Nanobody variants against a polymerase nucleotidyl transferase domain

The target was a polymerase nucleotidyl transferase domain-containing protein from Alphaproteobacteria.

Target sequence: MTSRLAPVLDELRRAAPDLQRRGIVHAGVFGSVARGDERPDSDIDIVIEYDVERIGDILDLVTVADAIGGMVRRRLPGSRVDVADACMLRPPVRAAVQRDAVYAF

Starting nanobody, numbered sequentially along its chain: EVQLVESGGGLVQTGGSLRLSCTASGSLFSFSVMGWYRQVPGTQYELVAGIFINDYQRYEDSVKGRFTISRDNAKNTLYLQMNSLKPEDTGMYYCAGIQLPLGKESWGQGTQVTVSS

Predicted structure:
Amino acid sequence: MTSRLAPVLDELRRAAPDLQRRGIVHAGVFGSVARGDERPDSDIDIVIEYDVERIGDILDLVTVADAIGGMVRRRLPGSRVDVADACMLRPPVRAAVQRDAVYAF
Amino acid sequence: EVQLVESGGGLVQTGGSLRLSCTASGSLFSFSVMGWYRQVPGTQYELVAGIFINDYQRYEDSVKGRFTISRDNAKNTLYLQMNSLKPEDTGMYYCAGIQLPLGKESWGQGTQVTVSS
């Protein structure tokens, strides 16, 4: 069983200059993939932090989330990718991110 | 799925005021950011005002000082207070929000604002 953590981090690191130009200041993997206990059908959970002053149109967050999902699925076809906003994590998810997240940048 | 319903539009004279409301079927904390868009005749939506979950607010230049975005989390309602209205503010106003996961957007059905000269 090959972990999906390293390939996902690699894609995020490769994309970091573009994501940073679009206002993303940090991006990481959390959840079962970050812990190393994922099942084959587990979602790939991505957390992002962004600078609200650098987000022009609020719909740009949809575009960035779609771009992240697309690049991960290109590397890992068939993956379900969820992109979460670090600023609005519910307590159980926030605890999971604080405990387990592995940041690409 | 959190649904958004706008109200408060109408006909008003130049210099008048309106307050738009956008009531959500669930918590406003479901949204990373919410905002008001207006549709100029044709197809272009224009961001009028936005409010992020951390309360950072932004406004389109032509409405700064006249419009105020706010929210009441207890009532799950987003507001747009529109003062000193001008005929160029006429349009269909939509409430929108970006939910988790961030690739998901919600839109209301719109409320018409018409400013007569």

All structures and binding outcomes described here were computed, and none was measured.

The first variant, S32D in the nanobody's CDR1, was a poorer predicted binder than the starting design. Ser32 had formed a hydrogen bond with the target's Asp85. Aspartate lost that bond and put a negative charge beside another, while the nanobody's Leu100 also lost contact with Asp85. Repulsion between the carboxylates was the likely cause, and the starting design remained the baseline.

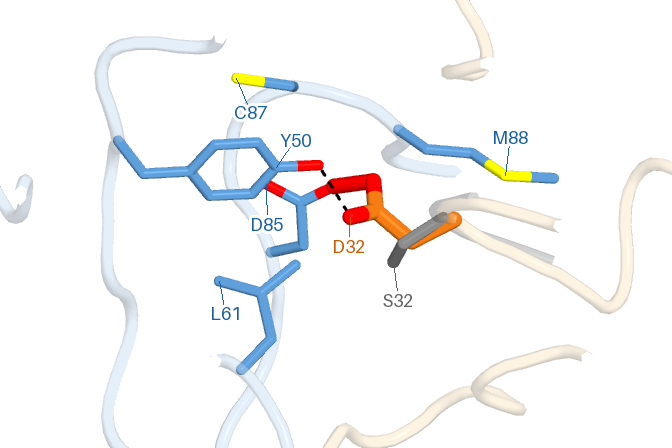
S32D is shown near target Asp85, with the old side chain in gray, the new one in orange and target residues in blue. Throughout, dashed lines are the polar contacts of just the one model drawn; the text counts only contacts that most of the models share.

Combining I53H in CDR2 with I98V and G103A in CDR3 improved predicted binding. Histidine kept the isoleucine's contact with target Met88, reached Cys87 and formed a hydrogen bond with Tyr50. Valine lay against target Leu59 and Val62 as isoleucine had, and alanine, like glycine, only grazed Val62, Ala65 and Asp66. The histidine made the most visible difference, but its contribution was not isolated. All three substitutions entered the baseline.

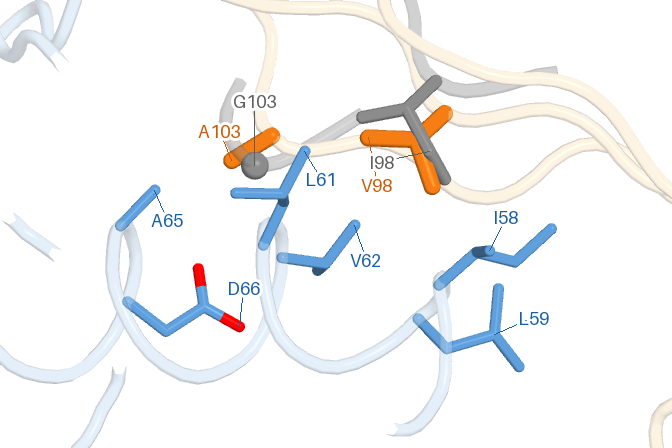
I98V and G103A are shown with target Leu59, Val62, Ala65 and Asp66.

S32N, R58I, L100I and E105A together brought a predicted gain and were carried forward. Asn32 preserved the hydrogen bond to target Asp85 and added contact with Met88. In CDR3, Leu100 had rested only against Asp85, whereas Ile100 also met target Tyr50, Leu61 and Val83. Nearby, the nanobody's Ala103 settled against Ala65 and Asp66, and its Val98 shifted from target Leu59 to Ile58.

The other two substitutions gave up contacts. Replacing Arg58 in CDR2 removed hydrogen bonds to the backbone of target Ile55 and Gly56, and Ala105 in CDR3 scarcely reached the target's Leu59, which the glutamate had touched. Better nonpolar packing may have outweighed these losses, although the four effects could not be separated.

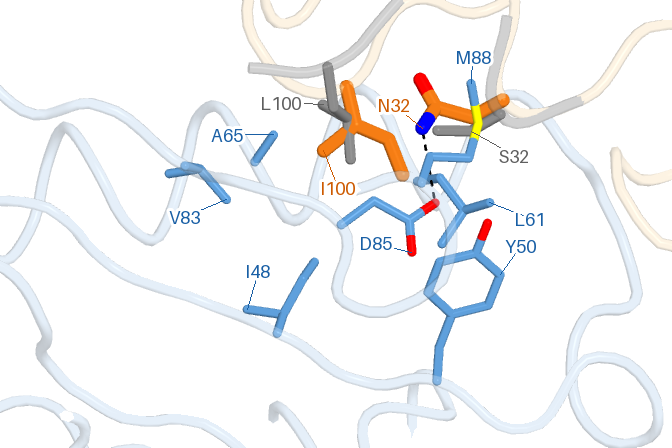
L100I and S32N are shown with target Tyr50, Leu61, Val83, Asp85 and Met88.

With Y56F in CDR2, predicted binding was essentially unchanged. Phenylalanine lay against target Val52 and Glu53 just as tyrosine had, which suggested that the hydroxyl group contributed little. The baseline kept Tyr56.

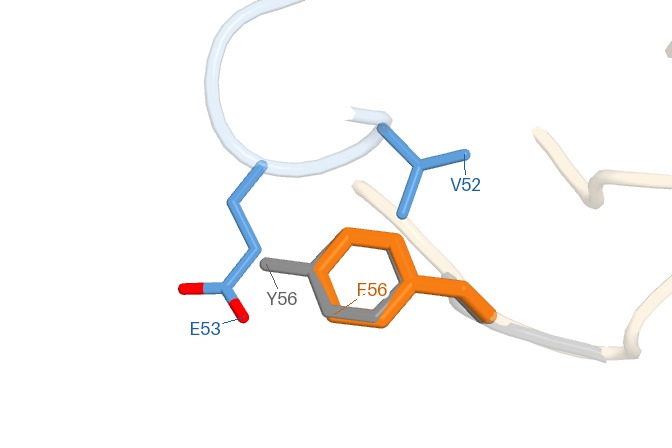
Y56F is shown beside target Val52 and Glu53.

A variant carrying N32T, V33A, H53A and K104S was expected to bind about as well as the baseline. Threonine gave up the contact with target Met88 but formed hydrogen bonds with both Asp85 and Tyr50. Ala33 still touched target Ile58, Ala53 largely withdrew from Met88, and position 104 stayed at the fringe of Val62. The nanobody's Leu47 and Ile100 lost contact with target Ile58 and Tyr50, respectively. Gains and losses may have cancelled, and nothing was adopted.

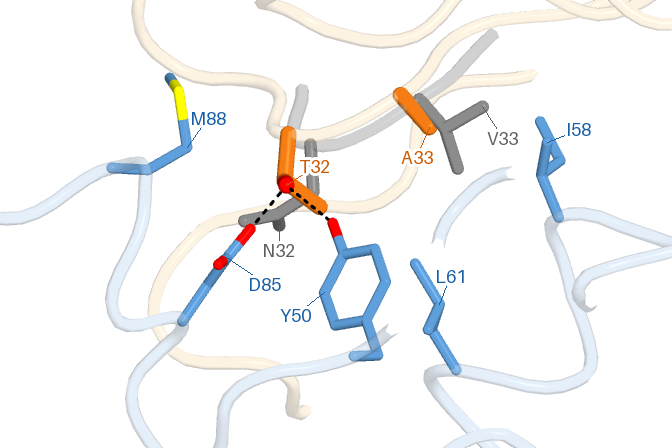
N32T and V33A are shown with target Tyr50, Ile58 and Asp85.

G35A, at the end of CDR1, was predicted to weaken binding and was set aside. Glycine had hardly touched target Ile58. The added methyl group pressed against it, and the nanobody's framework residue Leu47 lost its own contact there. The space above the glycine probably served to receive the target's side chain, so that filling it cost more than the new contact returned.

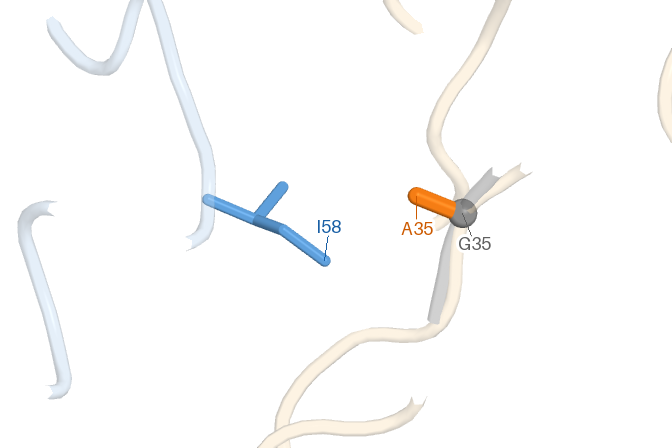
G35A is shown next to target Ile58.

The substitutions N32I, Y56W, I58F and K104H produced a large predicted loss. Ile32 touched target Leu61, Asp85 and Met88, but could not offer the carboxylate a hydrogen bond. Trp56 kept the tyrosine's partners, and His104 remained peripheral. The nanobody's new Phe58 leaned on the target's Ile58, which lost contact with the nanobody's Leu47 and Val98. Both the missing hydrogen bond and the disturbed packing were plausible causes, and the baseline stood.

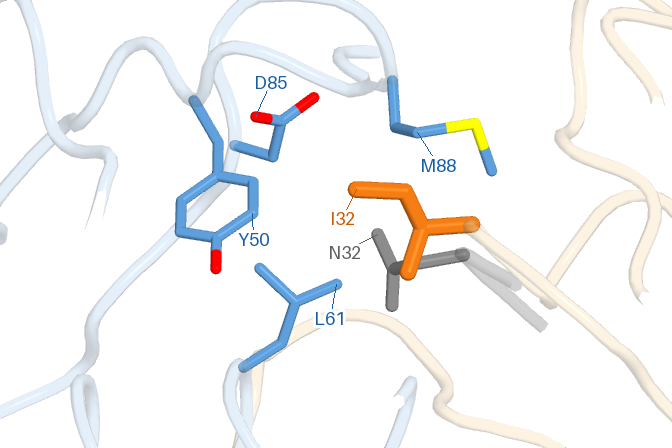
N32I is shown among target Tyr50, Leu61, Asp85 and Met88.

Predicted binding was reduced by F52W in CDR2. Phe52 had sat against target Tyr50, Val52 and Ile55, and tryptophan kept these partners while extending to Leu61. In CDR3, however, Val98 lost target Ile58 and Ala103 lost Ala65. The larger ring may have shifted the way the two proteins sat together, spoiling the fit elsewhere. Phenylalanine was retained.

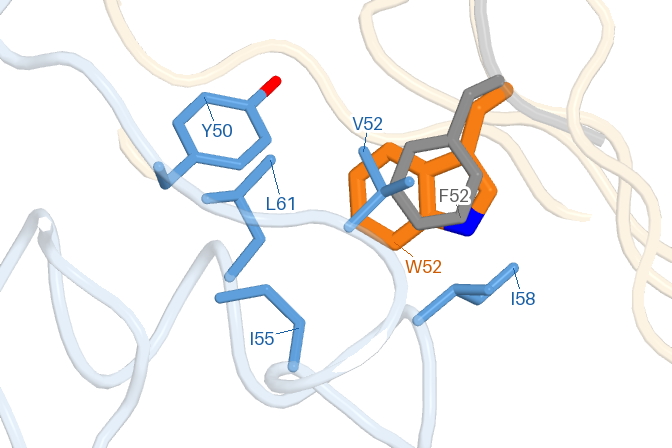
F52W is shown with target Tyr50, Val52, Ile55 and Leu61.

The variant with G35I, F52W, I100V and P101I was a much poorer predicted binder. Ile35 and Trp52 both met target Ile58, while the framework's Tyr37 and Leu47 lost contact with it. Tyr37 also lost its hydrogen bond to target Asp57. The shorter Val100 held on to Leu61 alone, and Ile101 made only glancing contacts. Crowding around the target's Ile58 and thinner packing by CDR3 could both have contributed. None of these changes was kept.

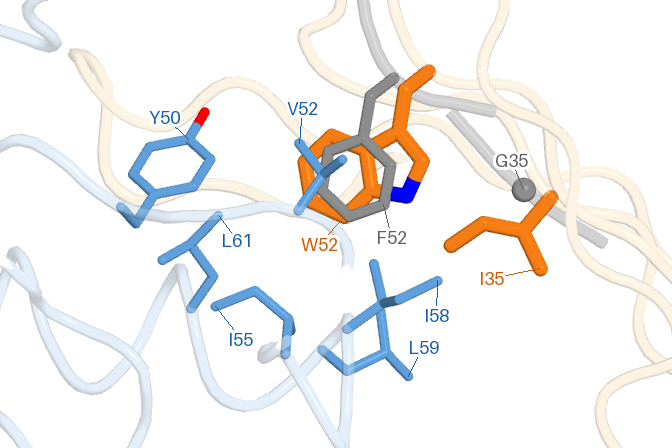
F52W and G35I are shown with target Tyr50, Val52, Ile55, Ile58 and Leu61.

G35R on its own was predicted to weaken binding severely and was discarded. The variant could not be placed reliably on the target, so its contacts were unknown. A long, charged side chain presumably could not fit beside target Ile58, where even alanine had been unfavorable.

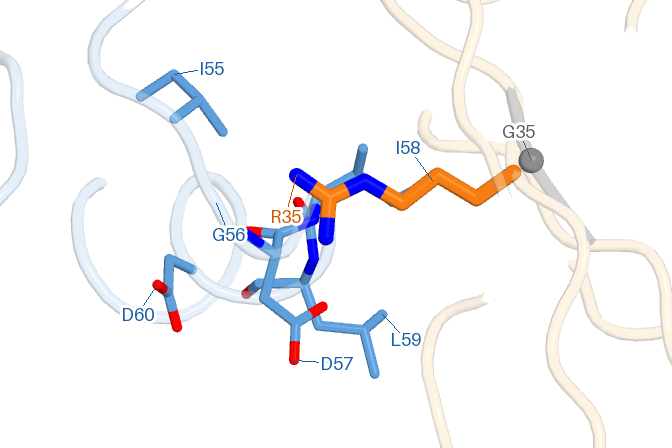
G35R is shown near target Asp57, Ile58 and Leu59, with the variant laid onto the baseline's pose.

N32D was expected to make a weaker binder. The asparagine's hydrogen bond to target Asp85 and its contact with Met88 gave way to a salt bridge with Arg90, to which the backbone of the nanobody's Phe29 also bonded. Meanwhile, the nanobody's Phe52 moved from target Val52 and Ile55 toward Leu61 and Met88, and Tyr56 lost Glu53. The salt bridge apparently did not repay this rearrangement. As with S32D, an acid was a poor substitute for a neutral partner of Asp85, and Asn32 stayed.

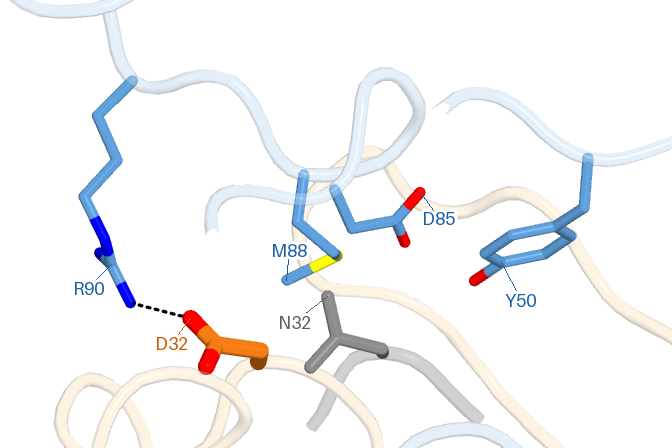
N32D is shown with target Asp85, Met88 and Arg90.

A large predicted loss followed from S30K, G35L, N54S and A96F, and the baseline was left as it was. No dependable arrangement of the complex emerged. Beforehand, the nanobody's Ser30 and Ala96 had made no consistent contact with the target, and Asn54 had only brushed target Val52. Leucine at position 35 was a natural suspect, given the earlier results there, though a bulky Phe96 might also have interfered.

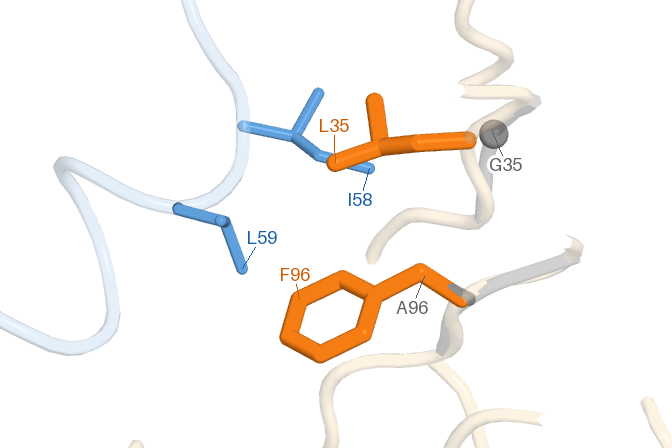
A96F and G35L are shown near target Ile58 and Leu59, with the variant superimposed on the baseline's pose.

Together, H53L, I100L, A103R and K104R reduced predicted binding. Arg103 gained a salt bridge with target Asp66 and a hydrogen bond to the backbone of Val81. Leu53 kept the contact with Met88, and Arg104 stayed marginal. Leu100, however, lost the isoleucine's close fit against target Tyr50, Leu61, Val83 and Asp85. That loss may have outweighed the added polar bonds, and the variant was not adopted.

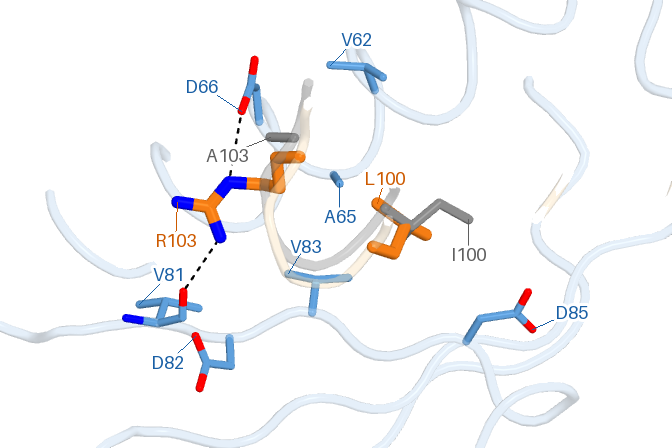
I100L and A103R are shown with target Asp66, Val81, Val83 and Asp85.

P101S in CDR3 gave a better predicted binder and became the baseline. Neither proline nor serine did more than skim target Val83, so direct contact did not explain the gain. The neighboring Ile100, though, now also reached target Ile48. Removing the proline's constraint on the backbone may have let the loop seat that isoleucine more fully.

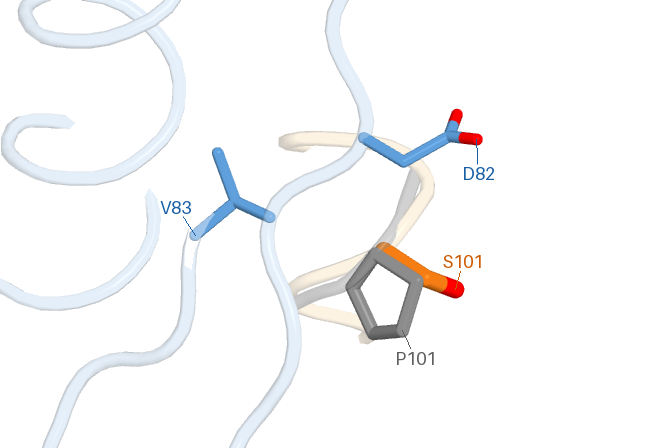
P101S is shown near target Asp82 and Val83.

The variant combining F29G, F31W, H53P and Y56W was expected to be a far weaker binder and was dropped. Positions 29 and 31 in CDR1 stayed at the margin of target Met88, Pro53 still touched Met88, and Trp56 still lay against Val52 and Glu53. The only contact lost was between the nanobody's Ile100 and target Ile48. The contacts hardly accounted for so large an effect, although the new glycine and proline could have altered the loops themselves.

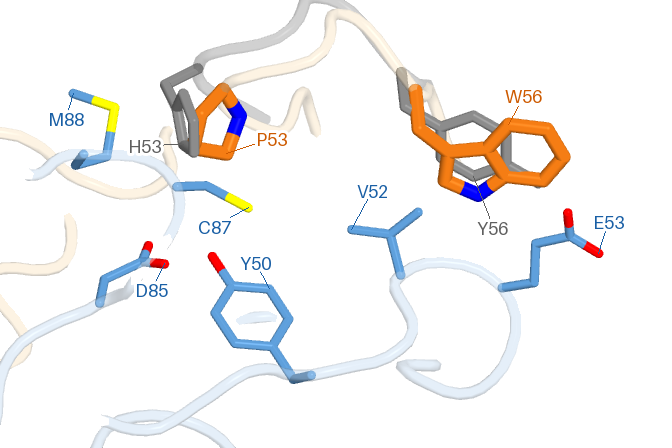
H53P and Y56W are shown with target Val52, Glu53 and Met88.

Predicted binding fell sharply with V33H, F52R and A103L, which left no trustworthy model of the complex. In the baseline, Val33 had touched target Ile58, Phe52 had covered Tyr50, Val52 and Ile55, and Ala103 had fitted against Ala65 and Asp66. Polar or charged groups at the first two sites probably suited their nonpolar surroundings badly, but no single substitution could be blamed. All three were rejected.

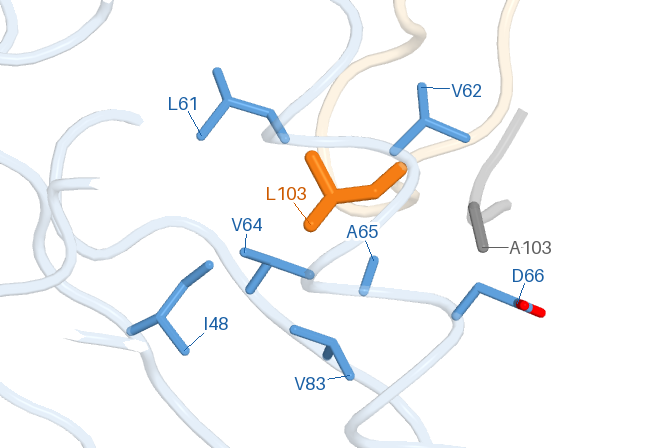
A103L is shown near target Val62, Ala65 and Asp66, with the variant placed in the baseline's pose.

F52I, Y56L, I100L and A105I made a much poorer predicted binder. With the two CDR2 rings replaced, Ile52 and Leu56 each touched only target Val52. Leu100 gained Ala65 but lost Tyr50 and Val83, while the nanobody's Val98 lost target Ile58 and its Ala103 lost Ala65 and Asp66. New contacts from Ile105 to target Leu59 and Val62 did not compensate. Shape seemed to matter beyond hydrophobicity alone, and the baseline was retained.

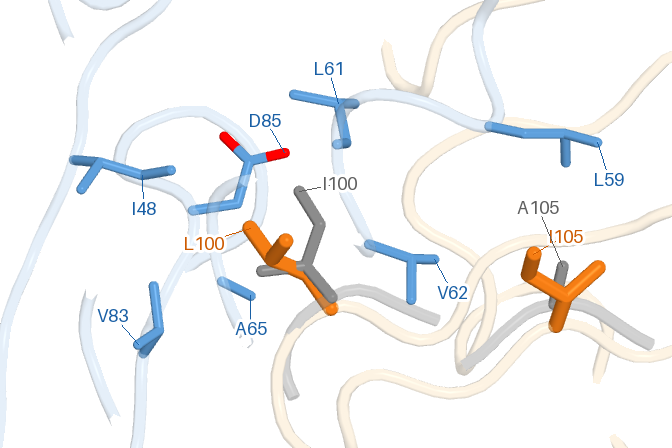
I100L and A105I are shown with target Leu59, Val62, Ala65 and Val83.

F29S, V33A and K104T left predicted binding about the same and were not carried forward. Positions 29 and 104 remained barely in reach of target Met88 and Val62, respectively, and Ala33 kept the valine's contact with target Ile58. The nanobody's Leu47 lost that residue, but its Phe52 gained it, and both Phe52 and Val98 reached target Leu61. The packing appeared to redistribute at little cost.

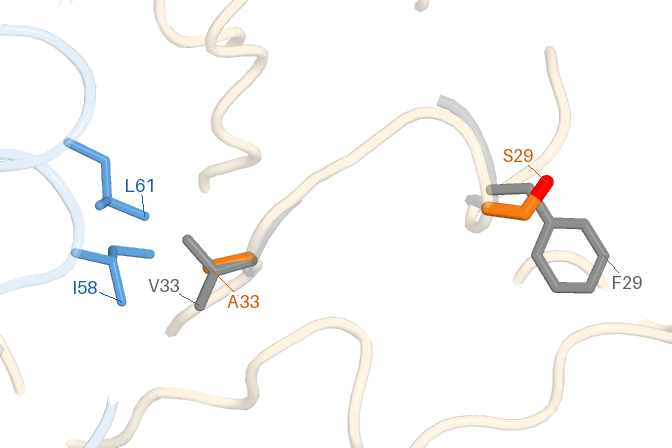
V33A and F29S are shown with target Ile58 and Leu61.

The best design overall was the baseline established by P101S. It carried S32N, I53H, R58I, I98V, L100I, P101S, G103A and E105A, had a confidently modelled interface, and was a far better predicted binder than the starting nanobody.

Final sequence: EVQLVESGGGLVQTGGSLRLSCTASGSLFSFNVMGWYRQVPGTQYELVAGIFHNDYQIYEDSVKGRFTISRDNAKNTLYLQMNSLKPEDTGMYYCAGVQISLAKASWGQGTQVTVSS

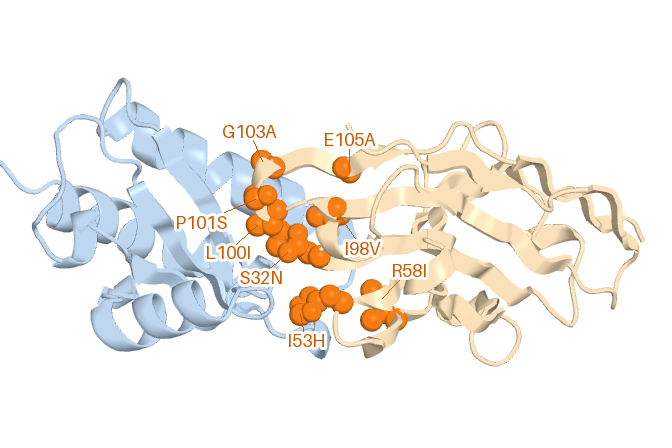
The whole final complex is shown with the target in pale blue, the nanobody in pale orange and the side chains that differ from the start as orange spheres.

Overall, the predictions favored a close, mostly nonpolar fit around the target's Ile58, Leu59 and Val62, supplied by the nanobody's Val33, Tyr37, Leu47, Val98 and Trp107, with Tyr37 also bonding to target Asp57. Glycine was preferred at nanobody position 35, apparently to leave room. Phenylalanine suited position 52, against target Tyr50, Val52 and Ile55, and either tyrosine or phenylalanine served at position 56. In CDR3, the best design had isoleucine at position 100, spanning target Ile48, Tyr50, Leu61, Val83 and Asp85, and serine at 101 was favored over proline. Target Asp85 was best matched by a neutral hydrogen-bond donor at position 32, such as asparagine. Nanobody positions 29 and 104 appeared tolerant, and alanine was accepted at 33.

The predictions argued against an acid at position 32, any of the side chains tried at 35, and tryptophan at 52. Leucine or valine in place of Ile100 was also disfavored, though only in combination with other substitutions. Added contacts, even salt bridges, did not improve predicted binding in variants that loosened the central packing.